The target is proteasome assembly chaperone 4, from Anthozoa.

Target sequence: MENERQSNGETALSINGKVPVPAECKFTLHTFSDTLLDQKVHFQILKMTDSLYVWIGTSPEMDALAVAMCTKYDPVPSVVNLIGSKADLSSTTLAQRLAKKTNKQCFVSYNIPTENMLLGLVEQRINQEIKEKPQLF

Starting binder sequence: NKLEKLEKKAKKSDKKFVKLLKKLIKKEFNGEELSEDFKREFDEEGKAFMNDLRKYLEAKEEEEEEEEEEEEEEEN

Predicted structure:
């Protein structure tokens, strides 16, 4: 009595079949948290092919999003606000600075109310993480 | 025109990628693992958006140079 007489039916055993090529997808998610001025702040750092995504927040929301990237006409990164008020420059400022620092295209979503005055501490904490774990950026 | 087409394409890929970003945030807070299919889709859509956005921005910068040459003409 061997195993499997069976077969398929509704049991889709494998999605097969081709061997995945790991070099095709470079996706690394690095998450951590820290307490800044008595507030727990969560960080999600996603390294993609030639790009970074950085989300900062205290709850699972995205109220703001900006992207910074260089074009062939200007070595200074261009910044585009995708979500959120144009009056709130937190995500755009951090995106431009991170793009300069990492030499990558950067998405930044900063979701902490401006009145909490945490942006500078958040930036310092990200810079510390880049220094300590550069392979994750 | 060309610039309008690039802008529409960039806005469309922007919306697709933002949906994935919002899913990622929720999955991480829920402790869900990310499937390899999700990771691949995320990387592909992010690259597509960055490419679409770059094309739009570069076309816009090129048109601004052309407008500088045409500013001497009046239009009413």

Every structure, contact and binding effect I describe is computed, and none has been measured.

## Trial 1: Met50 and Glu71

The starting design is our first running best. This variant puts alanine in place of Met50 and glycine in place of Glu71, both on the binder's helix 2. Met50 lies against the target's Val67, Met69, Gln105 and Phe107, while Glu71 has no lasting contact.

In the model, the target associates with this variant less readily than with the running best, which stays as it is. Ala50 only grazes Met69, and Gly71 touches nothing steadily. The likely cost is apolar contact lost at position 50, although glycine can also loosen a helix, and the two changes came together.

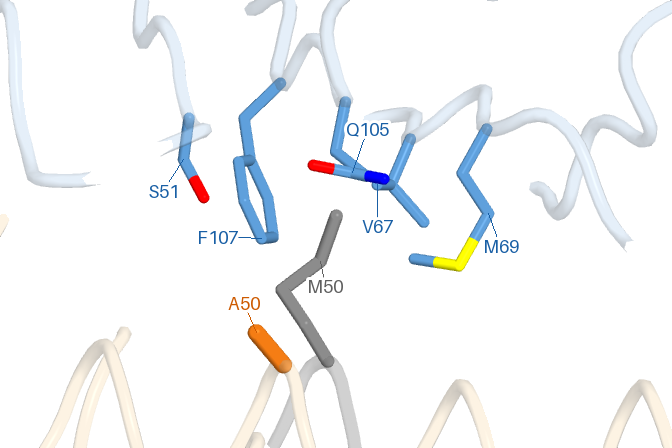
Close-up of alanine in place of the binder's Met50, old side chain gray and new one orange, with the target's Ser51, Val67, Met69, Gln105 and Phe107 in blue. These views use one predicted model apiece and draw its polar contacts as dashes; the discussion ignores those that don't recur across predictions.

## Trial 2: Phe17, Lys39 and Glu61

Here we have tryptophan in place of Phe17 on helix 1, with arginine in place of Lys39 and lysine in place of Glu61 on helix 2. Phe17 covers the target's Met48 and Phe107, Lys39 lies on Phe27, and Glu61 hydrogen-bonds to Thr71 and leans on Tyr73.

Predicted affinity following these three changes turns out lower, so the running best stands. Trp17 keeps Met48 but loses Phe107, Arg39 finds no steady partner, and Lys61 keeps only Tyr73. Contacts also thin out around the binder's Leu21, Leu24 and Phe42. My inference is that the lost contacts add up, but no one change can be singled out.

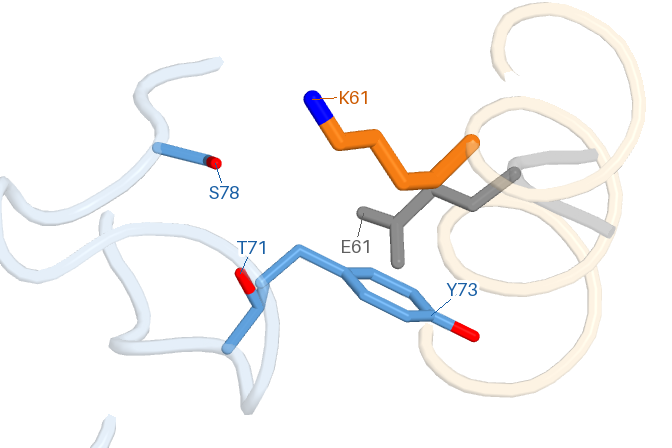
Close-up of lysine in place of the binder's Glu61, with the target's Thr71, Tyr73 and Ser78.

## Trial 3: Lys39, Leu53 and Arg54

All three changes are on helix 2: proline in place of Lys39, isoleucine in place of Leu53, and alanine in place of Arg54. Lys39 sits on the target's Phe27, Leu53 on Val67, Met69 and Val80, and Arg54 on Met69.

As a variant of the running best, this is predicted to be a much weaker binder of the target, and it is set aside. The model never settles on a trustworthy placement, so there are no new contacts to read. Proline generally fits poorly inside a helix, which makes it a suspect, but only that.

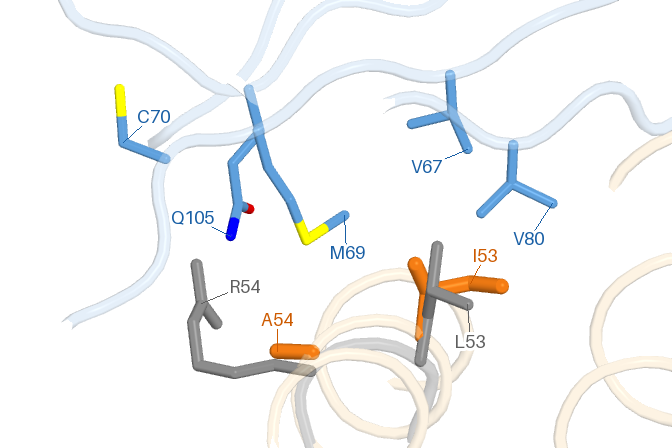
Close-up of isoleucine in place of the binder's Leu53 and alanine in place of Arg54, with the target's Val67, Met69, Cys70, Val80 and Gln105.

## Trial 4: Phe29 and Phe42

Now glutamine goes in place of Phe29, at the end of helix 1, and isoleucine in place of Phe42 on helix 2. Phe29 nestles among the target's His42, Trp55, Ser59 and Pro60. Phe42 covers Phe27, Leu46 and Met48.

The predicted effect on binding is unfavorable, and the running best is unchanged. Gln29 holds on to Pro60 alone, Ile42 to Phe27 alone, and the binder's Leu21 lets go of the target's Leu65. A plausible reason is that two aromatic rings have gone from a largely apolar surface, though the pair can't be split.

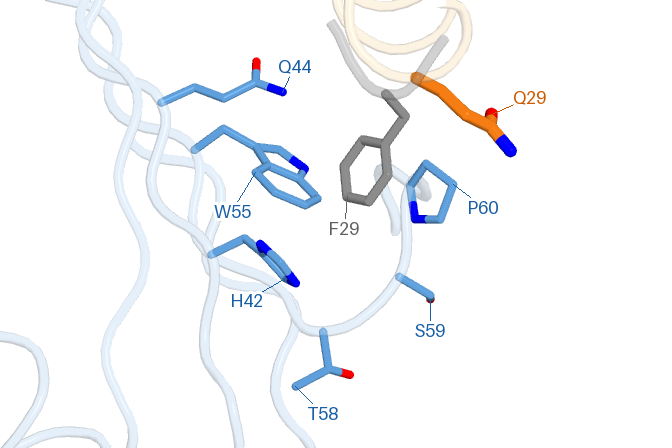
Close-up of glutamine in place of the binder's Phe29, with the target's His42, Gln44, Trp55, Thr58, Ser59 and Pro60.

## Trial 5: Leu21 and Arg54

This variant has isoleucine in place of Leu21 on helix 1 and leucine in place of Arg54 on helix 2. Leu21 touches the target's Tyr53, Met62 and Leu65, and Arg54 rests on Met69.

The model has the target associating with it far less readily than with the running best, which we keep. Yet the contacts hardly shrink: Ile21 loses only Leu65, and Leu54 even adds Thr71 to Met69. They don't explain so large a drop. Losing the positive charge at position 54 may matter, but that is a guess.

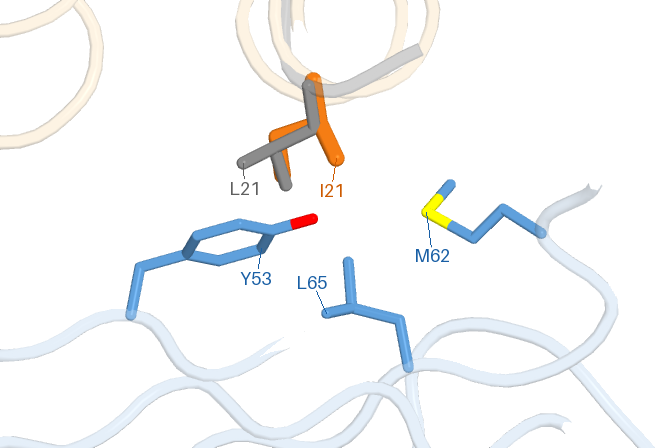
Close-up of isoleucine in place of the binder's Leu21, with the target's Tyr53, Met62 and Leu65.

## Trial 6: Leu24 and Phe49

Next, asparagine in place of Leu24 on helix 1 and isoleucine in place of Phe49 on helix 2. Leu24 lies on the target's Tyr53, and Phe49 on Leu82 and Phe107.

Predicted affinity following the two changes turns out lower, and the running best holds. Asn24 gains a hydrogen bond to the target's Gln44, and the binder's Asp14 now reaches Leu82. Against that, Ile49 keeps only Phe107, and the binder's Phe42 drops Met48. Perhaps one new polar contact doesn't repay the apolar and aromatic surface given up.

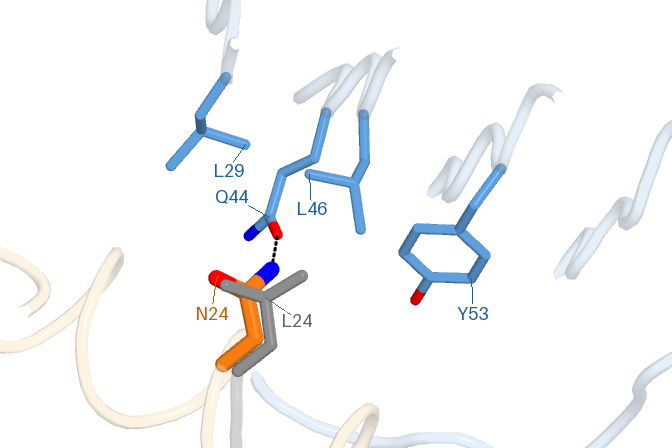
Close-up of asparagine in place of the binder's Leu24, with the target's Leu29, Gln44, Leu46 and Tyr53.

## Trial 7: Lys39, Met50 and Leu57

Three changes on helix 2: arginine in place of Lys39, alanine in place of Met50, and isoleucine in place of Leu57. Lys39 touches the target's Phe27; Met50 touches Val67, Met69, Gln105 and Phe107; Leu57 touches Met69, Thr71 and Val80.

As a variant of the running best, this is predicted to be a stronger binder of the target, and it becomes the new running best. Arg39 reaches Cys25 and Phe27, the backbone at Ala50 hydrogen-bonds to Gln105, and Ile57 keeps Met69 and Val80. Elsewhere, the binder's Arg40 forms a salt bridge with the target's Glu24, and the backbone of Ile25 hydrogen-bonds to Gln44. These polar gains may outweigh some lost apolar contacts. Alanine at 50 did poorly in Trial 1, so its value seems to depend on its surroundings.

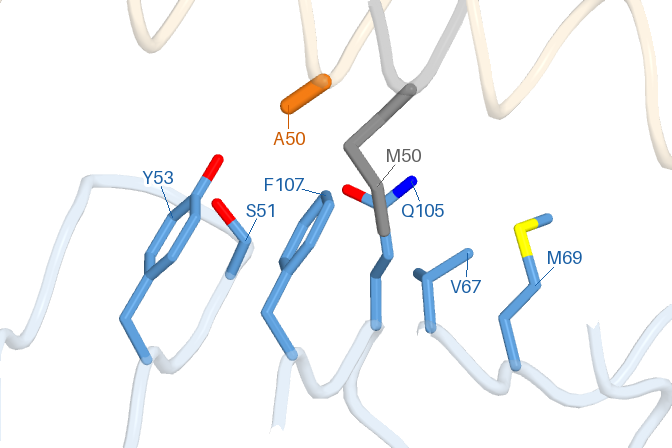
Close-up of alanine in place of the binder's Met50, with the target's Ser51, Tyr53, Val67, Met69, Gln105 and Phe107.

## Trial 8: Glu36 and Asp43

On the updated design, aspartate goes in place of Glu36 and leucine in place of Asp43, both on helix 2. Glu36 merely brushes the target's Pro22, and Asp43 sits on Phe27.

The predicted effect on binding is strongly unfavorable, so the running best stays. Leu43 actually touches more, namely Cys25, Lys26 and Phe27, while Asp36 touches nothing steadily. The Arg40 salt bridge disappears, as does a hydrogen bond from the binder's Arg54 to Gln105. One possible reason is the loss of Asp43's negative charge close to the target's positive Lys26.

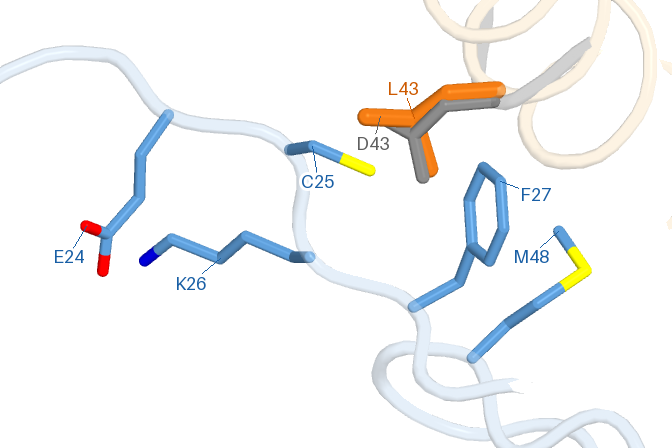
Close-up of leucine in place of the binder's Asp43, with the target's Glu24, Cys25, Lys26, Phe27 and Met48.

## Trial 9: Ile25, Phe29 and Asp43

This variant carries leucine in place of Ile25, glutamine in place of Phe29, and arginine in place of Asp43. Ile25 lies on the target's Trp55 and Met62, with its backbone hydrogen-bonded to Gln44. Phe29 touches His42, Trp55, Thr58, Ser59 and Pro60, and Asp43 touches Phe27.

In the model, the target associates with it far less readily than with the running best, which is retained. No placement is reliable enough to show new contacts. Arginine reverses the charge at 43 near Lys26, and glutamine removes a ring at 29. Either could hurt, but the trial can't say which does.

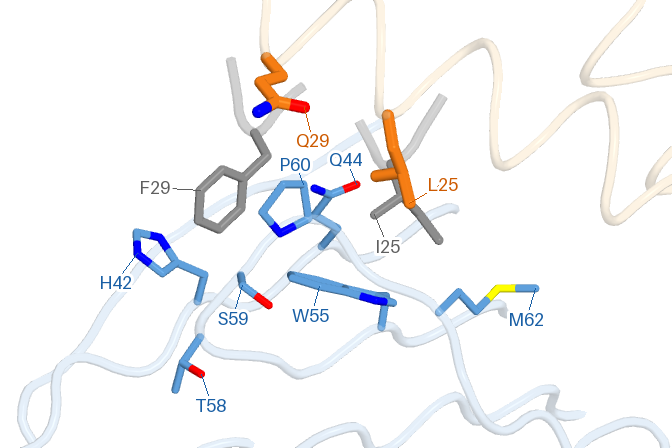
Close-up of leucine in place of the binder's Ile25 and glutamine in place of Phe29, laid onto the earlier design's pose, with the target's His42, Gln44, Trp55, Thr58, Ser59, Pro60 and Met62.

## Trial 10: Leu24 and Arg54

Valine goes in place of Leu24, and glutamine in place of Arg54. Leu24 now covers the target's Phe27, Leu29 and Leu46. Arg54 hydrogen-bonds to the backbone of Asp50 and to Gln105, and lies along Met69.

Predicted affinity following these changes turns out much lower, and the running best stands. Val24 keeps only Leu46. Gln54 stays on Met69 and finds a hydrogen bond to the backbone of Cys70, but both of the arginine's hydrogen bonds are gone. Smaller apolar cover at 24 and lost charge at 54 are both reasonable suspects.

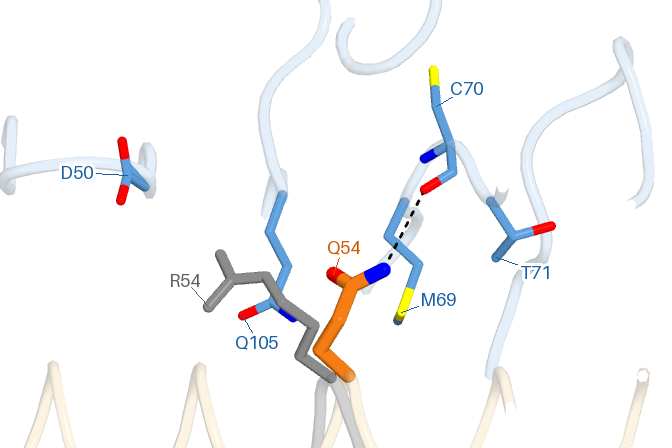
Close-up of glutamine in place of the binder's Arg54, with the target's Asp50, Met69, Cys70, Thr71 and Gln105.

## Trial 11: Phe29 and Lys47

Glutamine again goes in place of Phe29, this time with glutamate in place of Lys47 on helix 2. Phe29 still touches the target's His42, Trp55, Thr58, Ser59 and Pro60. Lys47 lightly brushes Glu24, Lys26, Met48 and Thr49.

As a variant of the running best, this is predicted to be a far weaker binder of the target, and it goes no further. Gln29 is left with Pro60, Glu47 grazes Met48 and Thr49, and the Arg40 salt bridge is lost. Glutamine probably replaces the ring's apolar contact poorly, though the charge reversal at 47 may contribute.

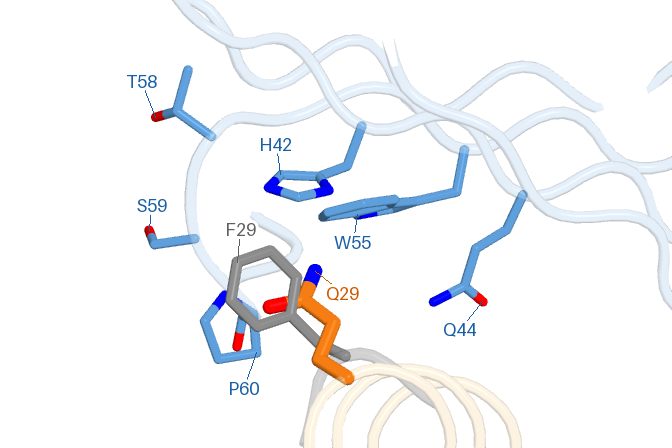
Close-up of glutamine in place of the binder's Phe29, with the target's His42, Gln44, Trp55, Thr58, Ser59 and Pro60.

## Trial 12: Phe17 and Glu62

Here methionine goes in place of Phe17 and aspartate in place of Glu62 on helix 2. Phe17 touches the target's Tyr53, and Glu62 touches Tyr73.

The predicted effect on binding is strongly unfavorable, and the running best is kept. Locally, Asp62 looks good: a salt bridge with Lys72 and a hydrogen bond to Tyr73. Met17, though, only skims Met48, and hydrogen bonds made by the binder's Ile25 backbone and Arg54 side chain vanish. Losing the ring at 17 may be part of it, but the contacts don't fully account for the size of the drop.

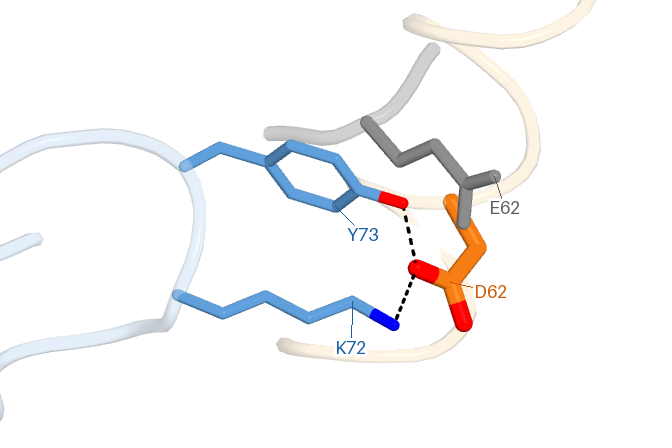
Close-up of aspartate in place of the binder's Glu62, with the target's Lys72 and Tyr73.

## Trial 13: Phe29 and Ala50

Isoleucine goes in place of Phe29, and phenylalanine in place of Ala50. Phe29 has its usual neighbors, His42, Trp55, Thr58, Ser59 and Pro60 of the target, and Ala50 offers its backbone hydrogen bond to Gln105.

The model has the target associating with this variant far less readily than with the running best, which remains. The pose is too uncertain to read contacts from. Phenylalanine is much bulkier than alanine, so crowding is possible, and isoleucine lacks the ring at 29.

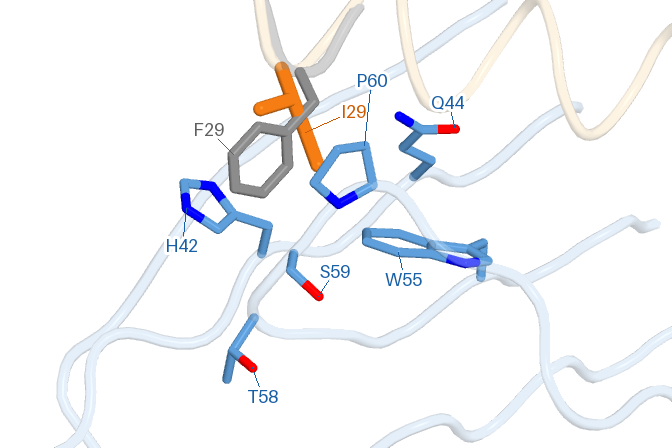
Close-up of isoleucine in place of the binder's Phe29, with the target's His42, Gln44, Trp55, Thr58, Ser59 and Pro60.

## Trial 14: Leu53 and Glu61

Isoleucine goes in place of Leu53, and lysine in place of Glu61. Leu53 touches the target's Val67, Leu82 and Phe107. Glu61 touches Thr71, Tyr73 and Ser78, with a hydrogen bond to Ser78.

Predicted affinity following the two changes turns out higher, and this variant becomes the new running best. Ile53 keeps only Val67, and the Arg40 salt bridge goes. Lys61, however, stays on Thr71 and Tyr73 and forms a salt bridge with Asp74. That pairing of opposite charges is the likeliest help; it was absent when the same lysine appeared in Trial 2.

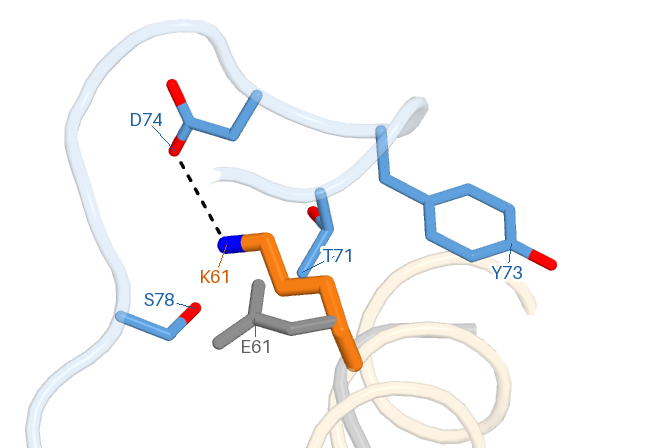
Close-up of lysine in place of the binder's Glu61, with the target's Thr71, Tyr73, Asp74 and Ser78.

## Trial 15: Phe17, Lys22 and Arg54

This variant has methionine in place of Phe17, glutamate in place of Lys22 on helix 1, and asparagine in place of Arg54. Phe17 currently has no steady contact, Lys22 lies on the target's Met62, and Arg54 hydrogen-bonds to Gln105 and the backbone of Asp50 while resting on Met69.

As a variant of the running best, this is predicted to be a far weaker binder of the target, so nothing is carried forward. Met17 touches nothing steadily, and Glu22 still meets Met62. Asn54 keeps Met69 but neither hydrogen bond, plausibly because it is shorter and uncharged.

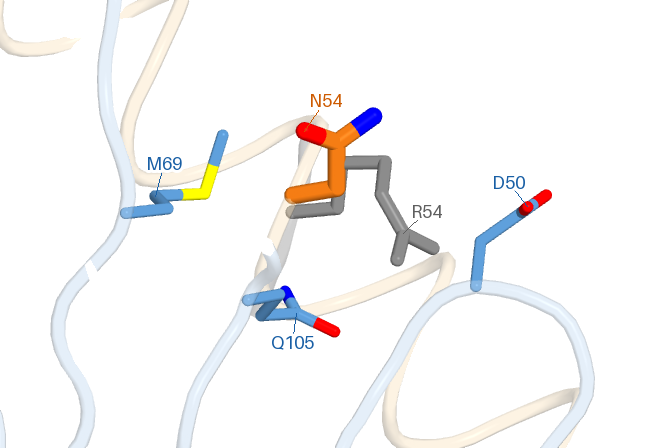
Close-up of asparagine in place of the binder's Arg54, with the target's Asp50, Met69 and Gln105.

## Trial 16: Phe17, Ile25 and Glu75

Tryptophan goes in place of Phe17, leucine in place of Ile25, and aspartate in place of Glu75 near the end of helix 2. Phe17 and Glu75 have no steady contacts. Ile25 lies on the target's Trp55 and Met62, with its backbone hydrogen-bonded to Gln44.

The predicted effect on binding is close to null, and the running best stays in place. Trp17 picks up Leu46 and Met48, and Leu25 touches Trp55, Pro60 and Glu61. In exchange, the Ile25 backbone bond and Arg54's bond to Gln105 are lost. Perhaps gains and losses roughly cancel.

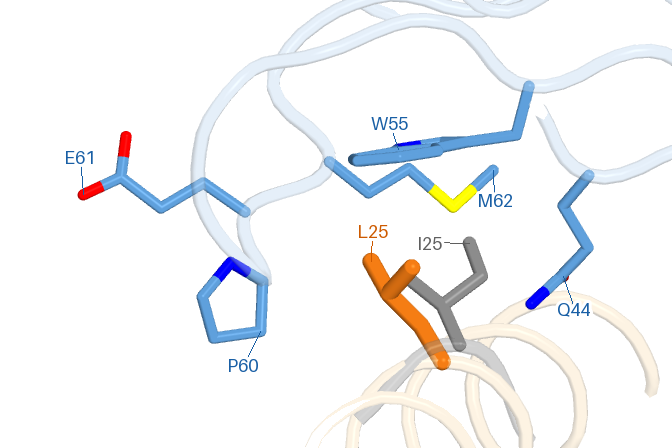
Close-up of leucine in place of the binder's Ile25, with the target's Gln44, Trp55, Pro60, Glu61 and Met62.

## Trial 17: Phe17 and Phe49

Tyrosine goes in place of Phe17, and tryptophan in place of Phe49. Phe17 has no steady contact, and Phe49 covers the target's Leu82 and Phe107.

In the model, the target associates with this variant more readily than with the running best, and it takes over that role. Tyr17 just brushes Leu46. Trp49 covers Met48 and Phe107, while the binder's Asp14 takes up contact with Leu82 and Arg54 adds a hydrogen bond to Ser51. The larger aromatic surface at 49 is a likely contributor, though tyrosine came with it.

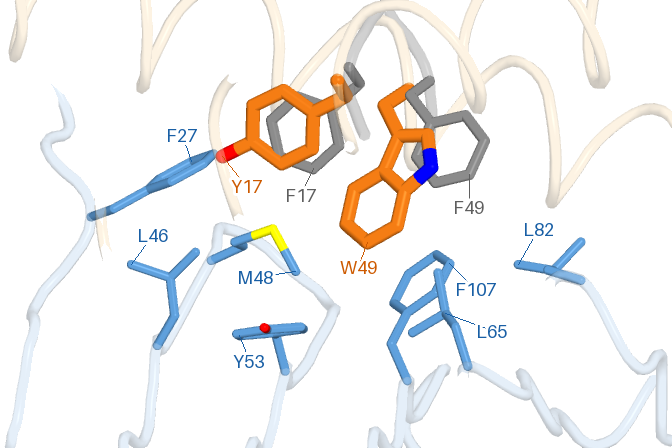
Close-up of tryptophan in place of the binder's Phe49 and tyrosine in place of Phe17, with the target's Phe27, Leu46, Met48, Tyr53, Leu65, Leu82 and Phe107.

## Trial 18: Ile25 and Glu62

Tryptophan goes in place of both Ile25 and Glu62. Ile25 touches the target's Trp55, Pro60 and Met62. Glu62 leans on Tyr73 and hydrogen-bonds to it.

Predicted affinity following this pair of changes turns out much lower, and the running best is not replaced. Trp25 touches Gln44, Trp55, Ser59 and Pro60, but the binder's neighboring Phe29 loses Trp55 and Ser59. Trp62 keeps Tyr73 without the hydrogen bond. The bulk at 25 may be crowding Phe29, although the change at 62 could also matter.

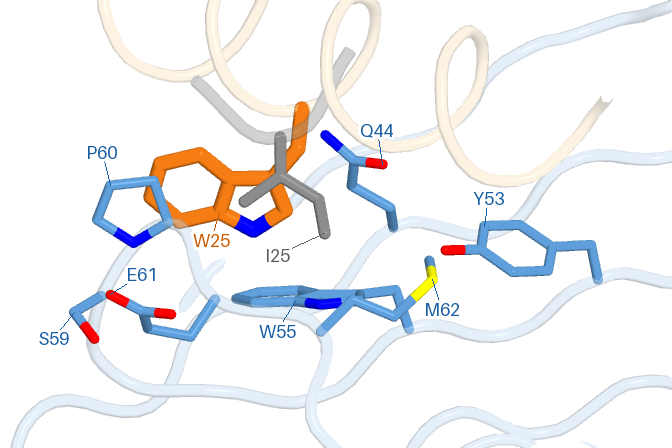
Close-up of tryptophan in place of the binder's Ile25, with the target's Gln44, Tyr53, Trp55, Ser59, Pro60, Glu61 and Met62.

## Where the design ends up

The overall best is the variant from Trial 17, predicted to bind far better than the starting design. It carries Tyr17, Arg39, Trp49, Ala50, Ile53, Ile57 and Lys61.

Final binder sequence: NKLEKLEKKAKKSDKKYVKLLKKLIKKEFNGEELSEDFRREFDEEGKAWANDIRKYIEAKKEEEEEEEEEEEEEEN

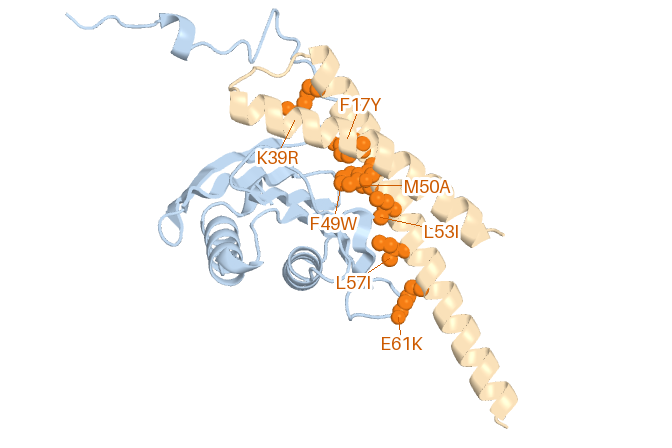
The whole final complex, target pale blue and binder pale orange, with the side chains that differ from the start as orange spheres.

## What this target wants from a binder

The predictions favor two helices with an apolar core and well-placed charges. On helix 1, keep phenylalanine at 29, against the target's His42, Trp55, Ser59 and Pro60; every variant with glutamine or isoleucine there fares worse. Keep leucine at 21 and 24, and a mid-sized apolar residue at 25, where leucine looks tolerable but tryptophan comes with a large loss. At 17, an aromatic residue looks safer than methionine.

On helix 2, the predictions favor a broad aromatic residue at 49, facing Met48 and Phe107, and phenylalanine at 42. Isoleucine at 53 and 57 and alanine at 50 belong to the best design, but each also depends on its partners. Arginine at 54 looks hardest to replace: alanine, leucine, glutamine and asparagine all accompany large losses. Lysine at 61 suits Asp74 when the salt bridge forms, aspartate at 43 suits the surroundings of Lys26, and glutamate at 62 suits Tyr73.

What to avoid is polar substitution in the apolar core, loss of charge at 43 or 54, and judging a change by its contact list alone. Most changes arrived in company, so these remain leanings rather than rules.